The starting design is a 90-residue helical minibinder that lies against a DUF885 domain-containing protein from Myxococcia, mainly through its first two helices.

The target sequence, which may be one domain of the protein, is MMHLLPQPGEPLRDYRDRILPLAQTAIAPQRARVARMRDDFAALDAHQRAALDGAVQDAARAIQDRVTNGLLSGELRPATFKPMTGVAVARDVLDIVDRGNTRFLSSLTPDQRTRLASHRFDFADYLVFSARWEDALGVRDSAAPR

The starting binder sequence is MLTPEEELEEKAEALKNFFKFVIEEFIEHGDKKEEFDFEEIKEEMKKLFIRLYESDPQIKKAVSLEEALELFEEYMKEVKEWTEEKLKEA

The two are predicted to dock like this:
Amino acid sequence: MMHLLPQPGEPLRDYRDRILPLAQTAIAPQRARVARMRDDFAALDAHQRAALDGAVQDAARAIQDRVTNGLLSGELRPATFKPMTGVAVARDVLDIVDRGNTRFLSSLTPDQRTRLASHRFDFADYLVFSARWEDALGVRDSAAPR
Amino acid sequence: MLTPEEELEEKAEALKNFFKFVIEEFIEHGDKKEEFDFEEIKEEMKKLFIRLYESDPQIKKAVSLEEALELFEEYMKEVKEWTEEKLKEA
Repeated sequence: MMHLLPQPGEPLRDYRDRILPLAQTAIAPQRARVARMRDDFAALDAHQRAALDGAVQDAARAIQDRVTNGLLSGELRPATFKPMTGVAVARDVLDIVDRGNTRFLSSLTPDQRTRLASHRFDFADYLVFSARWEDALGVRDSAAPR
Repeated sequence: MLTPEEELEEKAEALKNFFKFVIEEFIEHGDKKEEFDFEEIKEEMKKLFIRLYESDPQIKKAVSLEEALELFEEYMKEVKEWTEEKLKEA
């Protein structure tokens, strides 16, 4: 269990490289569910699809911002970390997800909402597996081309 | 494909692992090894778990809240035992 968590002093790159294959294996069943959700999106018009894509990417960016701000403020630094800070981060992440879900669902007709519910649409799952997390979570302030 | 019950178990396990992570970071890197209130943190984790349970109609349909909370308590007992062992090692 402990080997699944970052070690003190472990470079984030090394942690990612050892955990990512394990996570990819664990999420394979969830990818099939996300793929089925995407099939249900074929009936969305362009405005509704843009609302979905925007809600997903905005939520991912907001989660990255919350974590980054915690690191910069010191509240997530090891020397000053408190367990209740971890709880506060989790709560704030769930609030971000709930807002994204509400924003997306509000763009839909009642029939569309019913259809997504009957196919077990879950915005949190869709966010996890469809967002461009490397754009939201990475230290992408380097001078990369493009 | 996971059943609603299995999805709820995944959520409970995710919170268990998160709780252990939070405690371990505090024990290993926490300033002055100040004491923390396990039950206070657990109560907040319970609120998060209820939010996850309430957010999925299929889980609500398949598992009563009472059954979900029994599952939560089972997972949190493991965290408590793990925490007590971890504190002895520190």

The binder's first helix rests on target Leu5, Pro78, Phe81, Pro83, Gly86 and Ala90. Its second runs along the target from Pro83 to Asp98, and its third touches target Arg120. All structures here, and all judgments of whether binding rises, falls or holds, are computed rather than measured. Each candidate mutates the baseline, meaning the best binder so far, and is compared with it.

The first candidate, Leu48→Pro, replaces a second-helix residue that packs against target Arg91. Introducing it is predicted to lower binding sharply, and the baseline stays. No reliable pose emerges. Proline lacks a backbone amide hydrogen and probably distorts this interface helix.

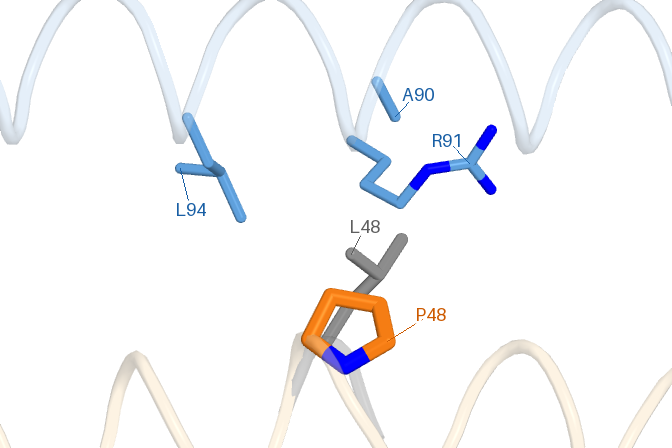
Leu48→Pro, overlaid on the earlier design's pose near target Ala90, Arg91 and Leu94, with the old side chain gray, the new one orange and target residues blue. Only one of the repeated predictions is pictured each time, with dashes for its possible hydrogen bonds; some don't hold up in repeat predictions, and the text doesn't count them.

Ile41→Glu and Leu52→Gly alter residues of the same helix that touch target Pro83 and Leu94, respectively. Compared with the baseline, the pair produces much looser predicted binding and is dropped. Again the binder cannot be placed with confidence. A charge against a nonpolar ring and a flexible glycine within a helix are both plausible causes, and their effects cannot be separated.

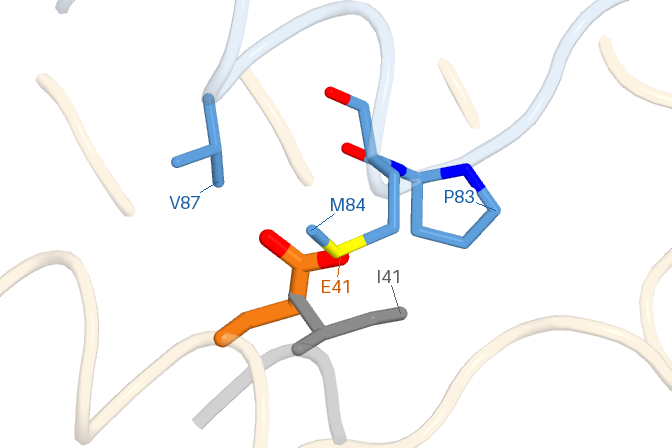
Ile41→Glu near target Pro83, Met84 and Val87.

Phe18→Tyr adds a hydroxyl to a first-helix ring lying on target Gly86 and Ala90. It greatly strengthens modelled binding and becomes the baseline. Tyrosine keeps both contacts and hydrogen-bonds to the backbone of Gly86, which binder Val22 now also touches. Glycine leaves its backbone accessible, so this surface probably suits a flat ring with a polar tip.

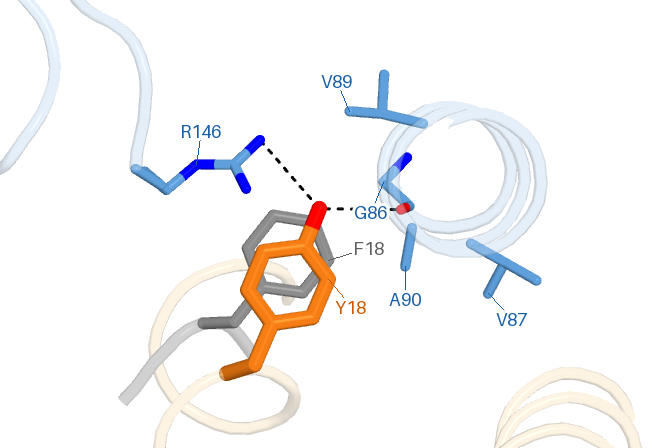
Phe18→Tyr near target Gly86, Val89 and Ala90.

Gln58→His changes the third-helix residue resting on target Arg120. The computed result is essentially unaltered binding, and glutamine stays. Histidine keeps the contact and hydrogen-bonds to the backbone of target Ala117, while binder Arg51 bonds to that of target Leu94. Losses may offset these gains, including the salt bridges from binder Glu44 and Asp56 to target Arg91 and Arg120.

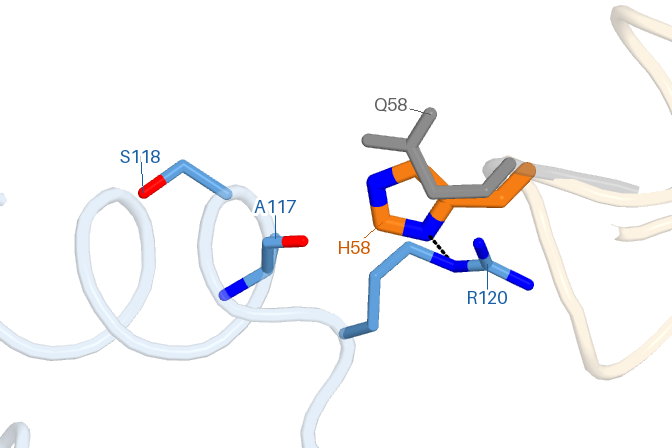
Gln58→His near target Ala117, Ser118 and Arg120.

Met1→Asp, at a terminus that grazes target Arg36 and Arg120, comes with Gln58→Leu, also beside Arg120. Introducing both is expected to leave binding intact, and neither is kept. Aspartate finds no stable partner, while leucine still packs on Arg120. Position 58 seems to accept varied chemistry.

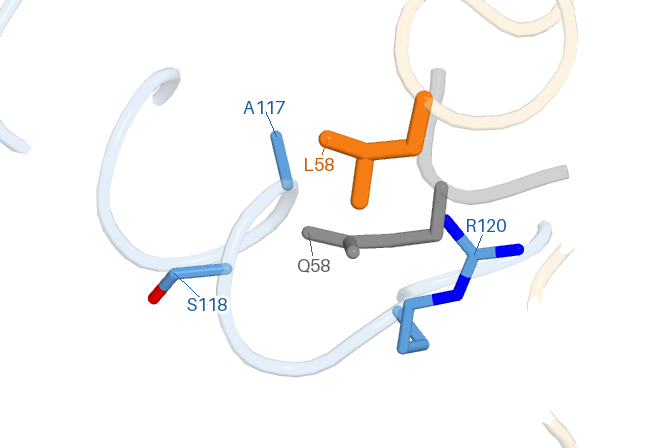
Gln58→Leu near target Ala117, Ser118 and Arg120.

Glu40→Met changes a second-helix contact with target Met84. Relative to the baseline, it gives equivalent predicted binding and is not adopted. Methionine touches the same residue, suggesting that the carbon portion of glutamate already supplies the useful packing.

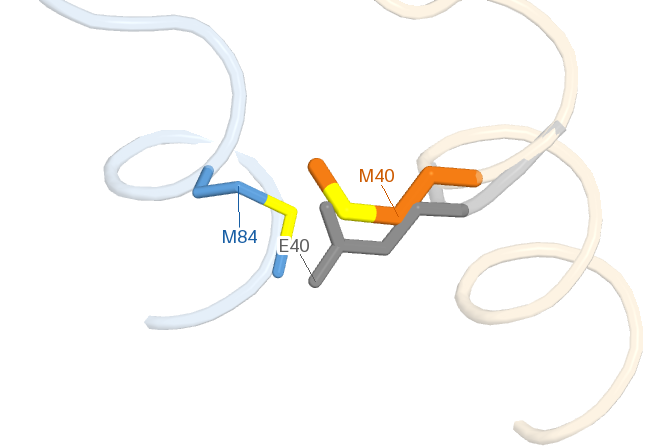
Glu40→Met beside target Met84.

Arg51→Asn and Leu52→Ala shorten neighbors in the second helix. The arginine packs on target Leu94 and forms salt bridges with Asp95 and Asp98, whereas the leucine only brushes Leu94 in this baseline. Together the mutations greatly weaken modelled binding and are rejected. Neither new residue holds a steady contact, and binder Phe21 and Leu48 lose target Leu5 and Leu94, respectively. The missing salt bridges are a likely cause, although neither mutation is tested alone.

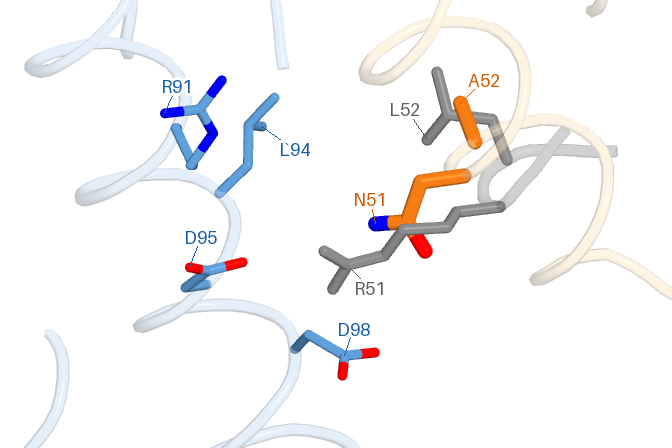
Arg51→Asn and Leu52→Ala near target Leu94, Asp95 and Asp98.

Tyr18→Met replaces the ring that covers target Gly86 and Ala90 and bonds to the glycine backbone. Computation gives much weaker binding, so tyrosine remains. Methionine retains only Ala90. Taken with phenylalanine, this suggests that nonpolar bulk alone cannot match a ring bearing a hydrogen-bond donor.

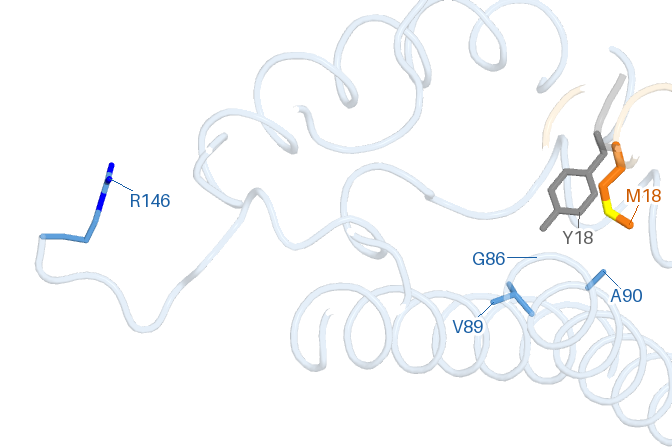
Tyr18→Met near target Gly86, Val89 and Ala90.

Glu28→Leu affects a first-helix residue in marginal contact with target His3. Introducing it should, by prediction, leave binding intact, and the baseline stands. Leucine makes no lasting contact, consistent with a peripheral position. A new bond from binder Arg51 to the backbone of target Leu94 brings no evident benefit.

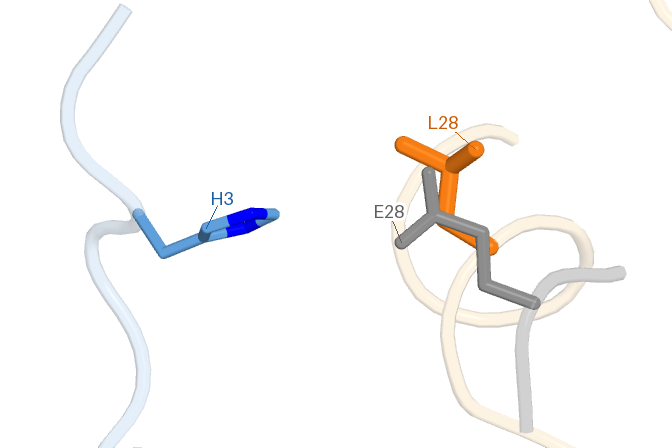
Glu28→Leu near target His3.

Phe21→Met and Phe26→Trp change first-helix rings that pack on target Leu5 and Pro83, respectively. Against the baseline, they produce tighter predicted binding, and both are carried forward. Methionine contacts target Leu4 and Leu22, while tryptophan spans target Phe81 and Pro83. Binder Tyr18 and Val22 also reach Leu4, and binder Glu25 hydrogen-bonds to its backbone. The flexible methionine may let the target's N-terminal segment settle closer while the larger ring covers more surface, but credit belongs to the pair.

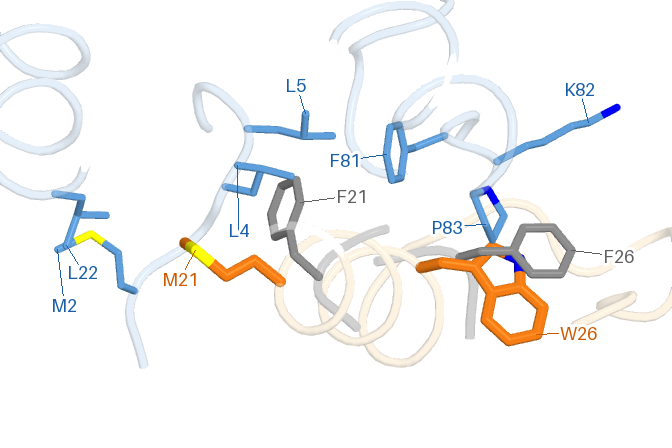
Phe21→Met and Phe26→Trp near target Leu4, Leu5, Leu22, Phe81 and Pro83.

Glu10→Tyr replaces a first-helix residue hydrogen-bonded to target Gln30. It leaves modelled binding about unchanged and is not retained. Tyrosine loses the bond and merely skims target Pro29, so the bond probably contributes little.

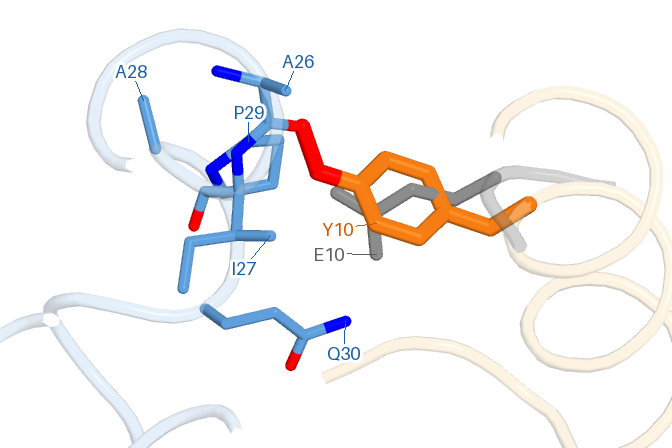
Glu10→Tyr near target Pro29 and Gln30.

Glu28→Tyr returns to a residue that now lightly touches target Met1 and His3. The computed outcome is weaker binding, and glutamate stays. Tyrosine has no steady contact, and binder Val22 and Glu25 lose their links to target Leu4 and Gln7, respectively. Since leucine was tolerated on the earlier baseline, the larger ring may disturb the target's N-terminal segment, though its own contacts do not explain the decline.

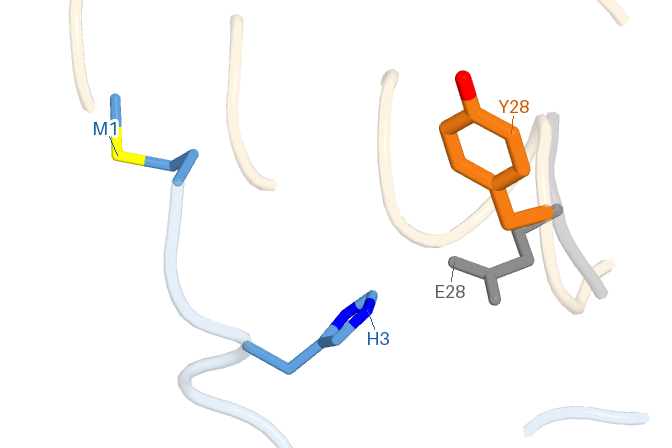
Glu28→Tyr near target Met1 and His3.

Asp56→Phe changes a loop residue that forms a salt bridge with target Arg120. Introducing it is predicted to preserve binding, and the baseline is kept. Phenylalanine packs on target Asp122 and binder Met1 meets Arg120, while binder Leu52 loses target Leu94. The new packing may roughly compensate for the losses.

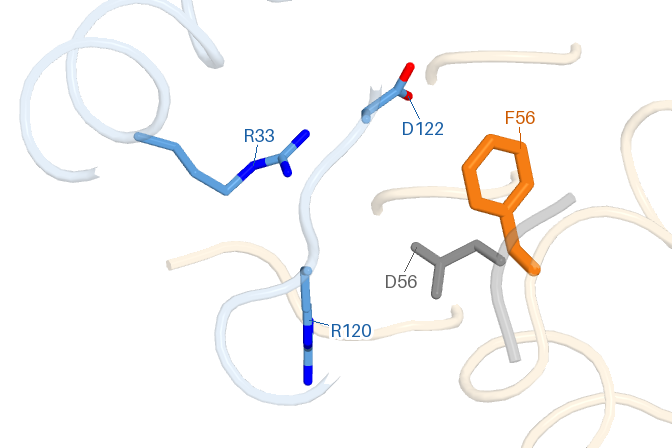
Asp56→Phe near target Arg33, Arg120 and Asp122.

Glu25→Thr is paired with Gly30→Trp. The first-helix glutamate packs on target Leu5 and Phe81 and hydrogen-bonds to Gln7 and the Leu4 backbone, while the loop glycine lies loosely by target Pro78, Ala79 and Phe81. Compared with the baseline, this candidate produces looser predicted binding and is discarded. Threonine keeps the packing but neither bond, tryptophan finds no stable contact, and binder Tyr18 and Val22 lose target Leu4. Threonine may be too short to hold that segment, although replacing the glycine could also strain the loop.

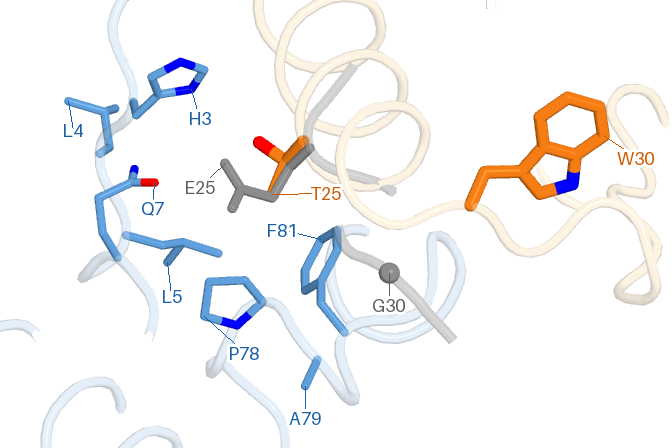
Glu25→Thr and Gly30→Trp near target Leu4, Leu5, Gln7, Pro78 and Phe81.

Leu2→Asn, at a terminal residue resting on target Pro29, accompanies Glu25→Ile, at the same hydrogen-bonding glutamate. The combination weakens modelled binding and is set aside. Asparagine makes a backbone hydrogen bond to target Arg120, and binder Glu10 loses target Gln30. Like threonine, isoleucine keeps the packing without the bonds, and binder Tyr18 and Val22 again lose target Leu4. The recurrence suggests that Glu25 secures the target's N-terminal segment, though neither candidate isolates it.

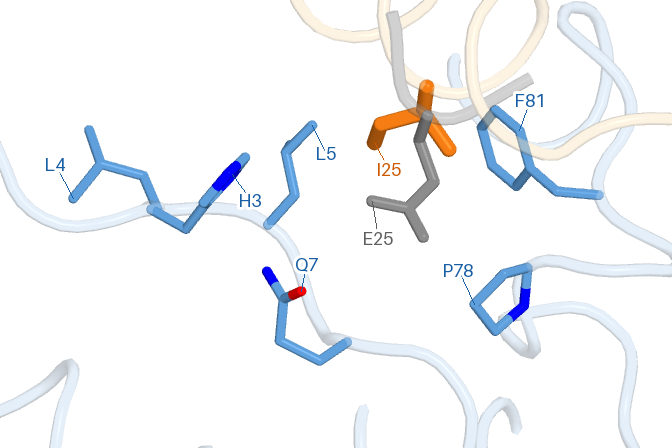
Glu25→Ile near target Leu4, Leu5, Gln7 and Phe81.

His29→Asn alters a first-helix residue lying on target Pro78. Computed binding is about the same, and histidine remains. Asparagine keeps that contact, so a ring seems unnecessary here. Binder Glu10 also gains a contact with target Ile27, without evident effect.

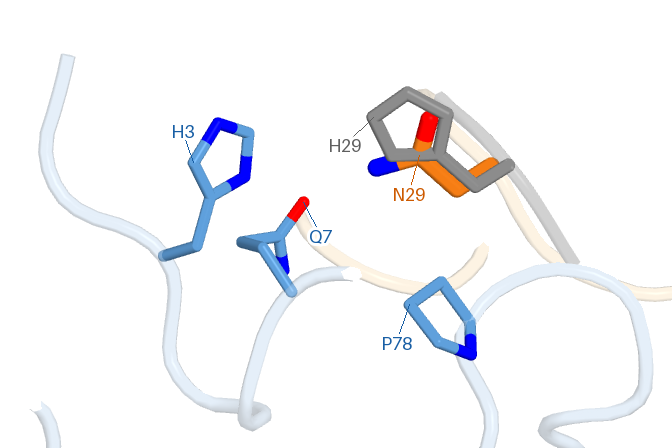
His29→Asn near target His3, Gln7 and Pro78.

The best design carries Phe18→Tyr, Phe21→Met and Phe26→Trp. It has a confidently modelled interface and is predicted to bind far better than the start.

Its sequence is MLTPEEELEEKAEALKNYFKMVIEEWIEHGDKKEEFDFEEIKEEMKKLFIRLYESDPQIKKAVSLEEALELFEEYMKEVKEWTEEKLKEA

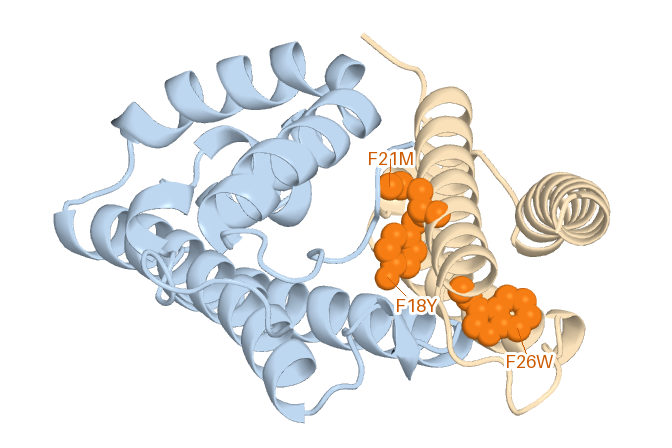
The final complex, with the target pale blue, the binder pale orange and the side chains that differ from the start as orange spheres.

For this target, the predictions most clearly favor tyrosine at binder position 18, where a ring covers target Gly86 and Ala90 and a hydroxyl can reach the backbone. They favor flexible, nonpolar Met21 against target Leu4 and Leu22 together with broad, aromatic Trp26 over target Phe81 and Pro83. Binder Glu25 appears to need its reach and polarity to bond with target Leu4 and Gln7. On the second helix, the predictions support keeping nonpolar residues at 41, 48 and 52 and a long, positive residue at 51 facing target Asp95 and Asp98, although most of this evidence comes from paired mutations.

Binder positions 1, 10, 29, 40, 56 and 58 tolerate the substitutions tried without predicted gain. The predictions disfavor proline in the second helix, shortening its contact residues, methionine at 18, tyrosine at 28, and changes that loosen the first helix's hold on the target's N-terminal segment.